# Nanobody design against a Lutispora MoaD/ThiS family protein

The binding site on this MoaD/ThiS family protein from Lutispora mixes hydrophobic side chains with lysines across short helices and loops. A binder has to cover the greasy parts while leaving the charges with a partner or access to water. The structures and outcomes here are all computed, and no affinity has been measured.

Target sequence: MVKVRFFGMIRMKIKESSLEIEADSVSELLKKLPMMFAEIAPADLKNCIIYVNGTDIVKLKLYGTALKEGDEVQVFSPVAGG

Starting nanobody (VHH): DVQLVESGGGLVQPGGSLRLSCAASGDIASFKSLGWYRQAPGKQRELVATIDVLDDEKYADSVKGRFTISRDNAKNTVYLQMNSLRPEDTAVYYCNAESLLAFGRTIDYWGQGTLVTVSS

Here is the predicted structure of the unmutated complex.
């Protein structure tokens, strides 16, 4: 199980501050979110900034970054209105 | 650096089919999007199909219902299945990968192209 926390605009769409989800990679995690929450469209996730255990995935393996049990993923939606 | 190598182009008769492949040197699961573009002689390069990290597919109107983009992450390969080919589909086909950079920016990687000729 991976702990997922939401920030910014996407946080406003989801009542829960964090979730536990089974995923082996960042890309798998992102595919599951719209399937679990009708309020989240795939387009909402494409431009989010994503951290794994405090590190931006740009510094890791991008969407292919592996996830393991106990990892924390933070999902930051960009600024509103754009 | 990322290398993309297309294959599967060739000469085919109208109504025929071809399957293009694009082998990537990097992990294709890491890209924001993967796609196929084409350029016919004397024309600008145009989008044919894309598949993004969420498996959302987009197609040019001219190819909808005839072409299908897909990927196999285990093989690091992107495919374009082209059915019901027409002479107007004649072009050099290019594989594209869009990768994240810092601050929400992206960079595109391109293959060398593979020629598809649809002619009697």
């Amino acid at each position: 199980m991976v702990k997922v926390r939401f920030f910014g605009m996407i946080r406003m769409k989801i009542k829960e501050s964090s979730l536990e989800i089974e995923a082996d990679s960042v890309s798998e995690l992102l595919k599951k979110l719209p399937m679990m929450f009708a309020e989240i469209a795939p387009a909402d996730l494409k431009n989010c900034i994503i951290y794994v255990n405090g590190t931006d995935i740009v510094k890791l393996k991008l969407y292919g970054t592996a996830l393991k049990e106990g990892d924390e993923v933070q999902v930051f939606s960009p600024v509103a209105g754009g | 650096d990322v290398q993309l190598v297309e294959s599967g182009g060739g000469l085919v008769q109208p109504g025929g089919s071809l399957r293009l492949s694009c082998a990537a040197s990097g992990d294709i699961a890491s890209f924001k999007s993967l796609g196929w573009y084409r350029q016919a002689p004397g024309k600008q390069r145009e989008l044919v199909a894309t598949i993004d990290v969420l498996d959302d597919e987009k197609y040019a109107d001219s190819v909808k219902g005839r072409f299908t983009i897909s990927r196999d992450n285990a093989k690091n390969t992107v495919y374009l299945q082209m059915n019901s080919l027409r002479p107007e589909d004649t072009a050099v086909y290019y594989c594209n990968a869009e990768s994240l950079l810092a601050f929400g920016r992206t960079i595109d990687y391109w293959g060398q192209g593979t020629l598809v000729t649809v002619s009697s």

Numbering is sequential along each chain and follows no antibody scheme. Each candidate is built from, and compared with, the best design so far, called the parent. Substitutions are always in the binder.

## 1. L100A

Leu100, in CDR3, packs against target Ile57, Val58, Leu62 and Tyr63. Shortening it to alanine is expected to reduce affinity. No reliable pose emerges, probably because a methyl group cannot cover this hydrophobic patch.

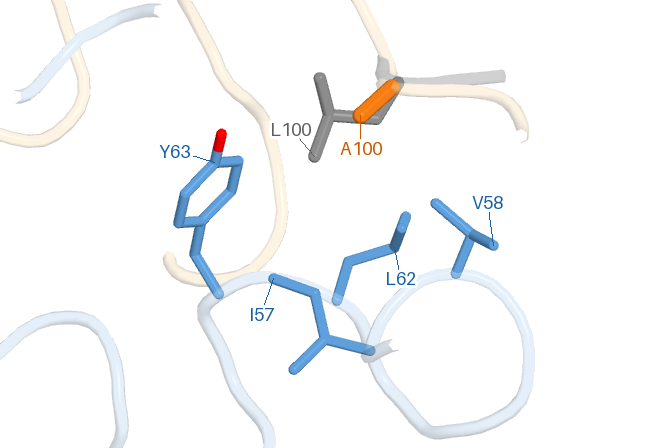
L100A beside target Ile57, Val58, Leu62 and Tyr63, with the old side chain gray, the new one orange and target residues blue. Here and below, any dashes link polar atoms that lie close in one sampled model; the discussion ignores those that don't recur across predictions.

## 2. A29S + D52E + D55G

Ala29 in CDR1 grazes target Ser27, Tyr63 and Gly64, while Asp52 and Asp55 in CDR2 form salt bridges with target Lys46 and Lys31, respectively. The candidate is expected to reduce affinity, and its placement is uncertain. Lengthening one acid and removing the other may disturb both bridges, though no substitution is isolated.

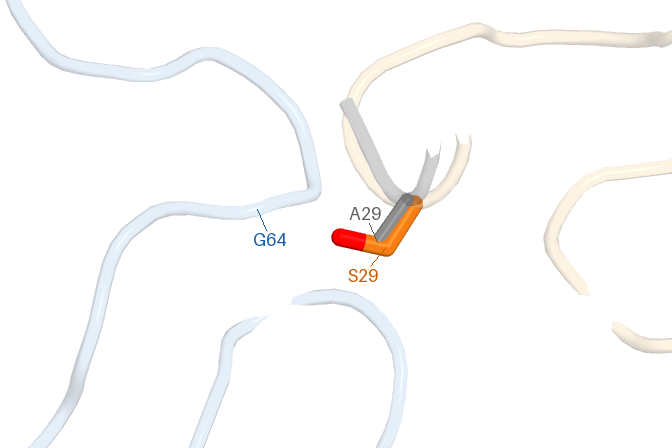
A29S near target Gly64.

## 3. F31M + D56E + K58S

Binder Phe31 brushes target Tyr63, Asp56 pairs with target Lys46, and Lys58 holds a like charge near that same lysine. Together the substitutions are expected to leave affinity about the same, so the parent stays. Met31 still brushes Tyr63, Glu56 trades the salt bridge for packing on target Pro42, and Ser58 makes no lasting contact. Relief of repulsion may offset the lost bridge.

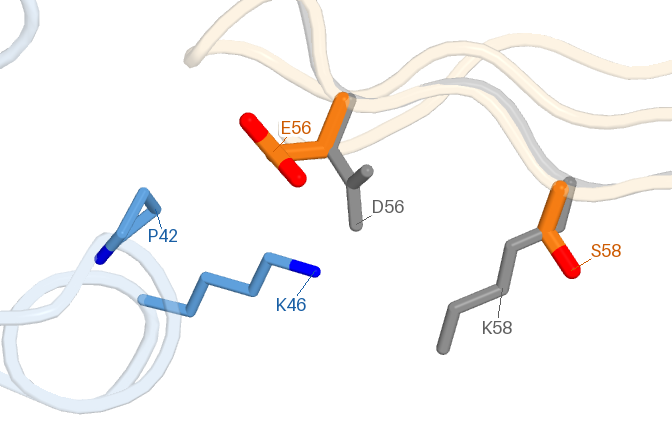
D56E and K58S with target Pro42 and Lys46.

## 4. S30G + D56E + G104L

Ser30 rests on target Leu62, Asp56 pairs with target Lys46, and Gly104 in CDR3 has no stable contact. This combination is expected to enhance affinity and becomes the parent.

Gly30 lies lightly along the target loop from Lys61 to Gly64. Glu56 keeps the bridge and adds target Pro42, and Leu104 covers target Asn47, Cys48 and Ile49. Binder Lys32 shifts its hydrogen bond from target Asn47 to the Lys46 backbone. The wider interface plausibly helps, but the credit cannot be divided.

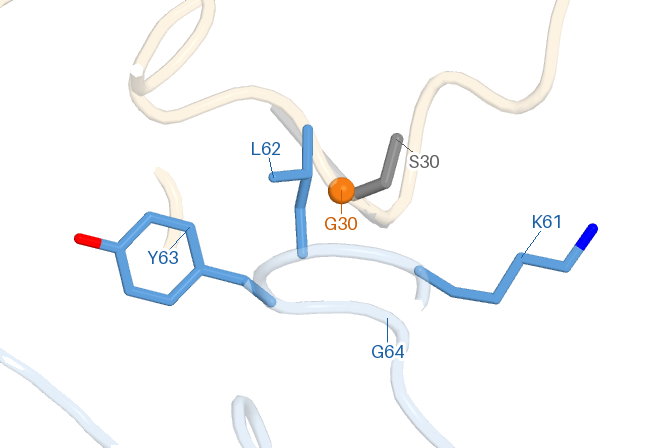
S30G beside target Lys61, Leu62, Tyr63 and Gly64.

## 5. F31V + E56I + L104N

Phe31 skims target Tyr63, Glu56 engages target Pro42 and Lys46, and Leu104 spans target Asn47 to Ile49. Here the substitutions are expected to reduce affinity. Val31 contacts Tyr63 as faintly as before, while Ile56 loses the salt bridge and only grazes Pro42. Asn104 packs on Asn47 and hydrogen-bonds to its backbone, which apparently does not repay the combined losses.

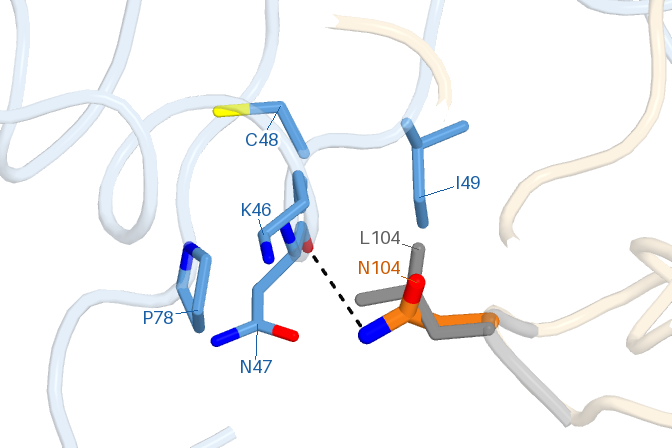
L104N with target Lys46, Asn47, Cys48, Ile49 and Pro78.

## 6. K32Y + L54D + S99M

Lys32 bonds to the target Lys46 backbone and lies against target Tyr63. Leu54 packs on target Leu30, Lys31, Pro42 and Lys46, and Ser99 just reaches target Leu62. The set is expected to reduce affinity sharply, with no dependable pose. Tyrosine may not reproduce the lysine's hydrogen bond, and aspartate is costly to bury against hydrocarbon, even near lysines. Either could be responsible.

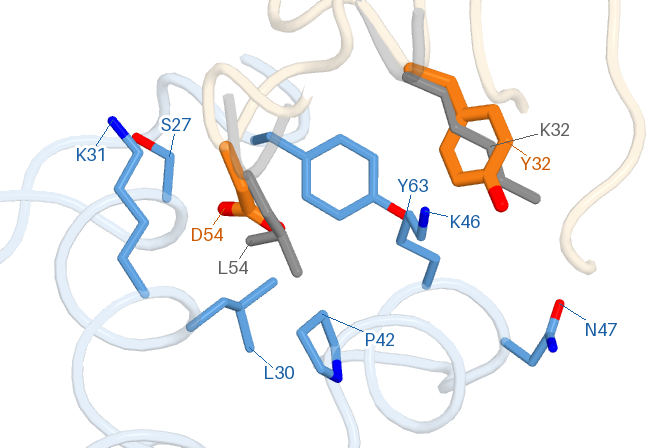
L54D and K32Y, laid onto the parent's pose, near target Leu30, Lys31, Pro42, Lys46 and Tyr63.

## 7. L100H

In this parent, Leu100 sits on target Ile57, Val58 and Tyr63. Histidine is expected to reduce affinity greatly, and the complex cannot be modelled with confidence. Taken with alanine, this suggests that the patch needs both bulk and nonpolar character.

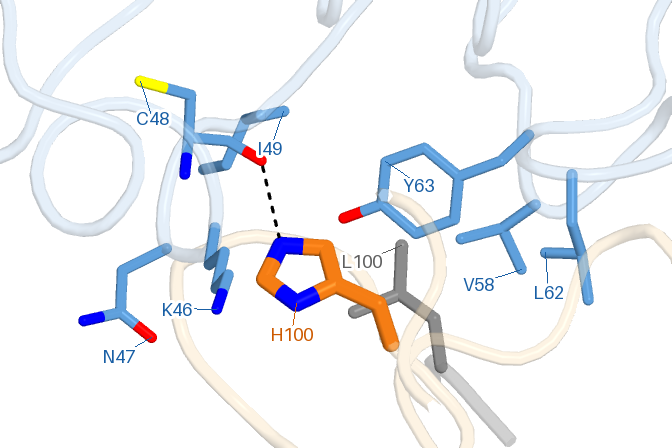
L100H with nearby target residues, including Val58, Leu62 and Tyr63.

## 8. G30V + L54D + L100F

Gly30 skirts target Lys61 to Gly64, Leu54 lies on the target's Leu30 and Pro42 patch, and Leu100 on its Ile57 and Val58 patch. Changing all three is expected to reduce affinity by a wide margin. The pose is unresolved. Valine may crowd the loop and aspartate again replaces a hydrophobic contact, so Phe100 cannot be judged separately.

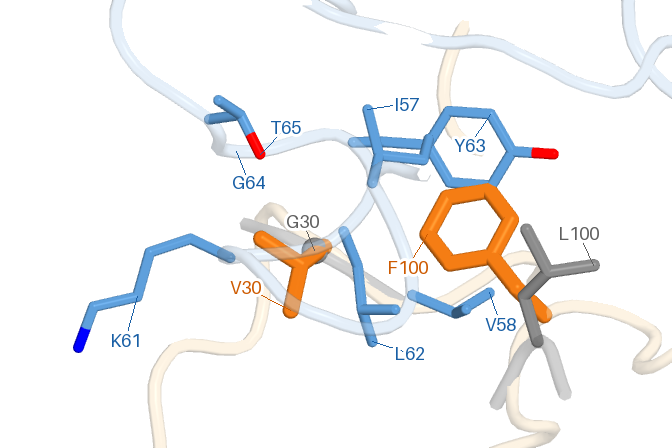
L100F and G30V, laid onto the parent's pose, near target Ile57, Val58 and Lys61 to Gly64.

## 9. F31M + L101Y + F103G

Phe31 lightly contacts target Tyr63, Leu101 does the same with target Val58, and Phe103 has no persistent partner. These substitutions are expected to enhance affinity, and all three are carried forward. Met31 and Tyr101 keep the same faint contacts, and Gly103 now grazes Val58. The contacts do not explain the gain, although glycine might let CDR3 settle more easily.

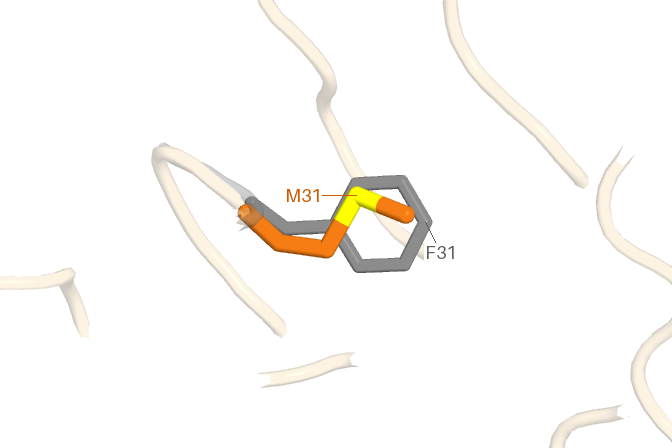
F31M, with no target residue close enough to be drawn.

## 10. G103F

Gly103 sits at the edge of target Val58. Restoring phenylalanine is expected to reduce affinity. The ring packs on target Ile49, but binder Leu104 loses target Asn47 and Cys48, so the new contact seems to come at a neighbor's expense. This reversal suggests that Gly103 contributes to the previous gain.

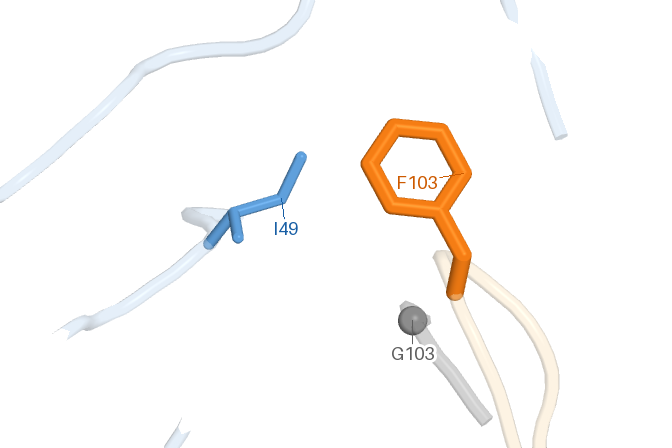
G103F next to target Ile49.

## 11. G30D + D52G + L104R

Gly30 now makes a backbone-to-backbone hydrogen bond with target Tyr63. Asp52 pairs with target Lys46, and Leu104 covers target Asn47 to Ile49. The candidate is expected to reduce affinity severely and has no trustworthy pose. It removes a salt bridge and puts charges at two previously uncharged contacts, any of which could matter.

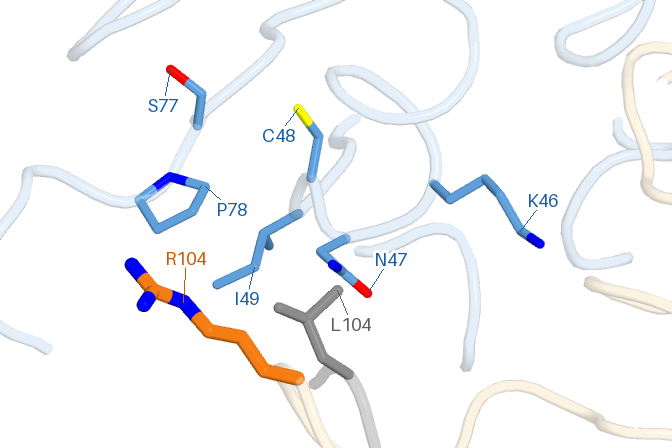
L104R near target Lys46, Asn47, Cys48, Ile49, Ser77 and Pro78.

## 12. G30L

Gly30 bonds through its backbone to target Tyr63. Leucine alone is expected to reduce affinity steeply, leaving the binder's position undetermined. A side chain here probably prevents the two backbones from approaching closely.

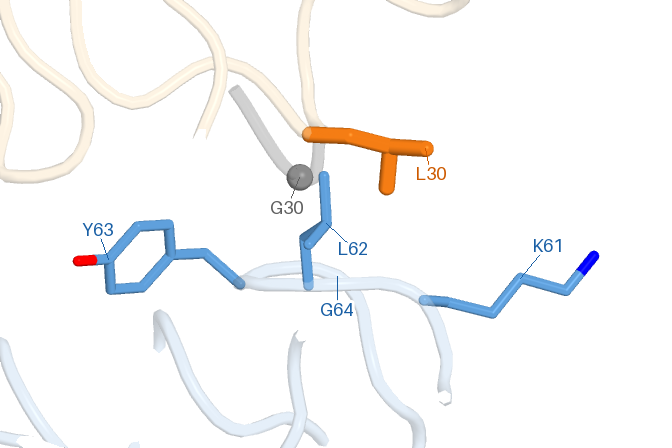
G30L beside target Lys61 to Gly64.

## 13. K32N

Lys32 packs on target Lys46 and Tyr63 and hydrogen-bonds to the Lys46 backbone. With asparagine, the design is expected to reduce affinity greatly, and no clear pose is found. Asparagine can donate hydrogen bonds, but it probably lacks the reach, as well as the hydrocarbon stem that lies against the tyrosine.

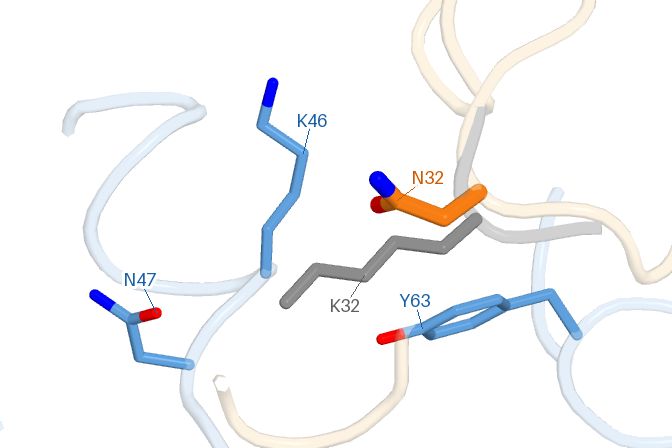
K32N with target Lys46, Asn47 and Tyr63.

## 14. G30W

Gly30 holds CDR1 against the backbone of target Tyr63. Tryptophan is expected to reduce affinity drastically. There is again no reliable pose, consistent with too little room beside the target loop.

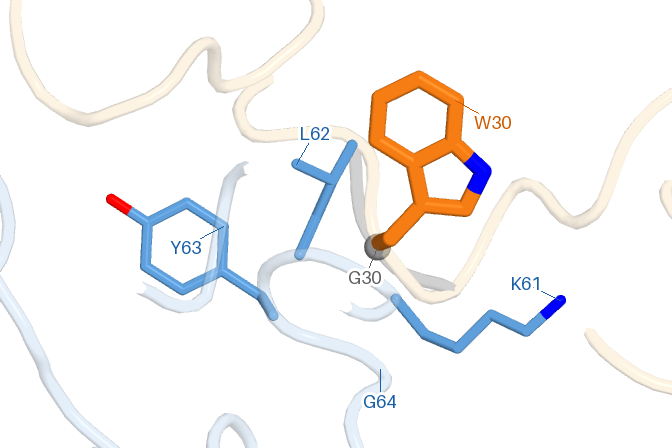
G30W, laid onto the parent's pose, beside target Lys61 to Gly64.

## 15. V53F

Val53, in CDR2, packs only on target Tyr63. Phenylalanine is expected to enhance affinity greatly, and this candidate takes over as parent. The ring keeps Tyr63 and also reaches target Leu30 and Lys46, apparently filling nonpolar space that valine leaves open. Binder Asp55 gains packing on target Lys31, and framework Arg71 no longer sits close to that like charge.

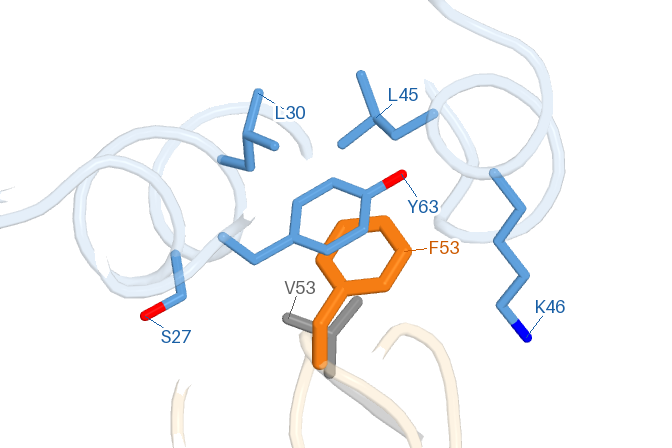
V53F among target Ser27, Leu30, Leu45, Lys46 and Tyr63.

## 16. G30T + L100D + Y101K

Gly30 bonds to the target Tyr63 backbone, Leu100 covers target Ile57, Val58 and Tyr63, and Tyr101 grazes Val58. The three substitutions are expected to reduce affinity heavily, with no convincing pose. Crowding at binder position 30 and a charge on the hydrophobic patch are both plausible causes.

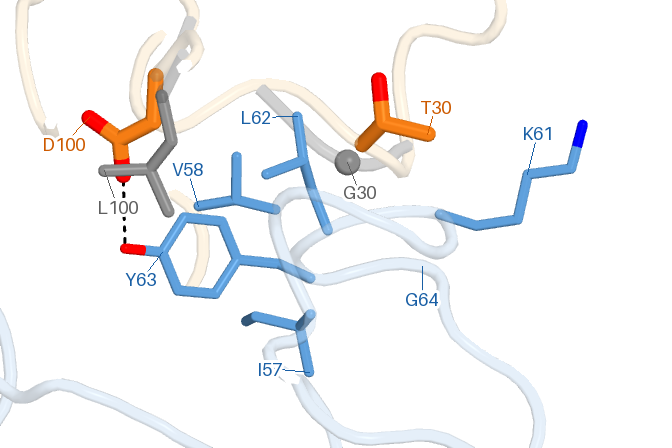
L100D and G30T near target Ile57, Val58 and Lys61 to Gly64.

## 17. L104V

Leu104 lies across target Asn47, Cys48 and Ile49. Valine is expected to leave affinity essentially unchanged, and the parent is kept. It packs only on Asn47, so the reach to the other two residues seems dispensable in this design.

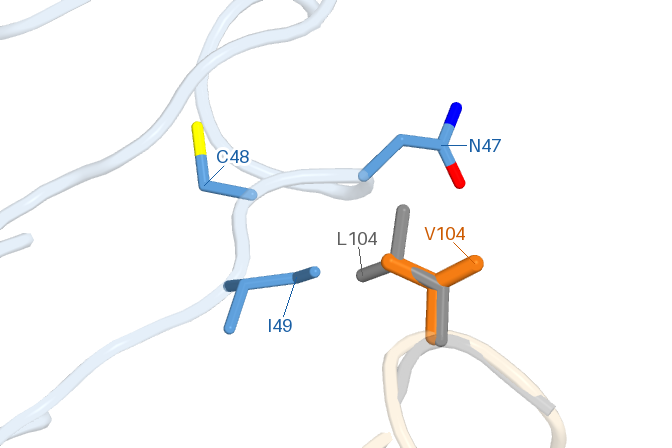
L104V with target Asn47, Cys48 and Ile49.

## 18. G30S + Y101L + L104G

Gly30 bonds to target Tyr63, Tyr101 brushes target Val58, and Leu104 covers target Asn47 to Ile49. Returning all three to their starting residues is expected to reduce affinity greatly. Ser30 packs on target Leu62 and bonds to the Lys61 backbone in place of Tyr63. Leu101 still brushes Val58, and Gly104 has no lasting contact. The lost backbone pairing and CDR3 packing probably outweigh the new contacts.

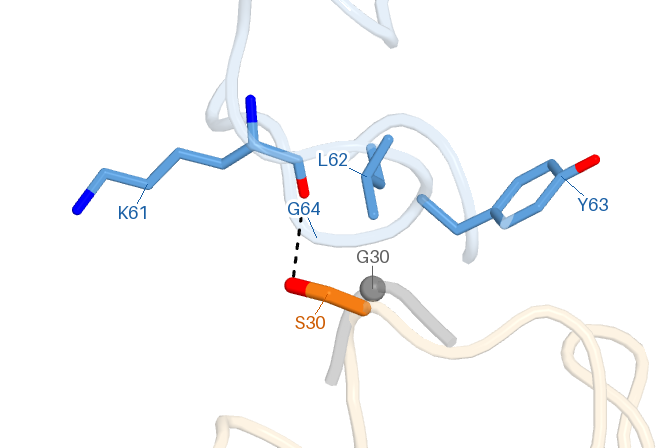
G30S beside target Lys61, Leu62, Tyr63 and Gly64.

## The resulting design

The best design is candidate 15, which carries S30G + F31M + V53F + D56E + L101Y + F103G + G104L. Its interface is modelled with confidence, and it is expected to enhance affinity greatly over the starting nanobody.

Final sequence: DVQLVESGGGLVQPGGSLRLSCAASGDIAGMKSLGWYRQAPGKQRELVATIDFLDEEKYADSVKGRFTISRDNAKNTVYLQMNSLRPEDTAVYYCNAESLYAGLRTIDYWGQGTLVTVSS

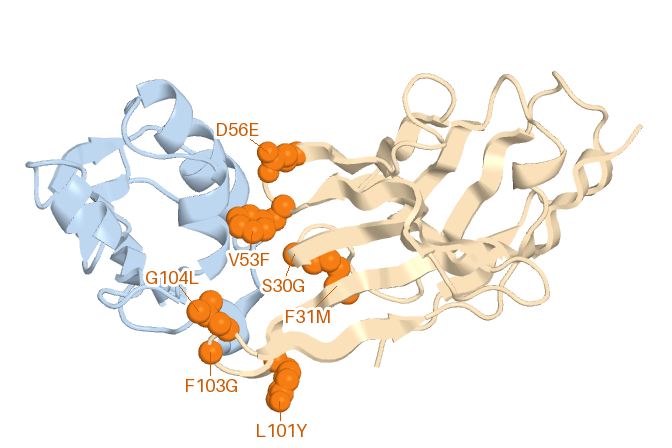
The whole final complex, with the target pale blue, the binder pale orange and side chains that differ from the start as orange spheres.

## What the target wants

The predictions favor hydrophobic cover on two patches. Binder Phe53 and Leu54 pack around target Leu30 and Lys46, while Leu100 covers target Ile57, Val58 and Tyr63. At the edge, leucine or valine serves at binder position 104 against target Asn47, and glycine is preferred to phenylalanine at 103.

In CDR1, they favor glycine at 30 for backbone pairing with target Tyr63, and a long lysine at 32 to reach the target Lys46 backbone. The best model also keeps Asp52 and Glu56 paired with target Lys46, and Asp55 with target Lys31, although none of these acids is tested alone.

The predictions argue against bulk at binder position 30, a short side chain at 32, and small or polar residues at 100. Aspartate at 54 also looks unfavorable, though it appears only alongside other substitutions.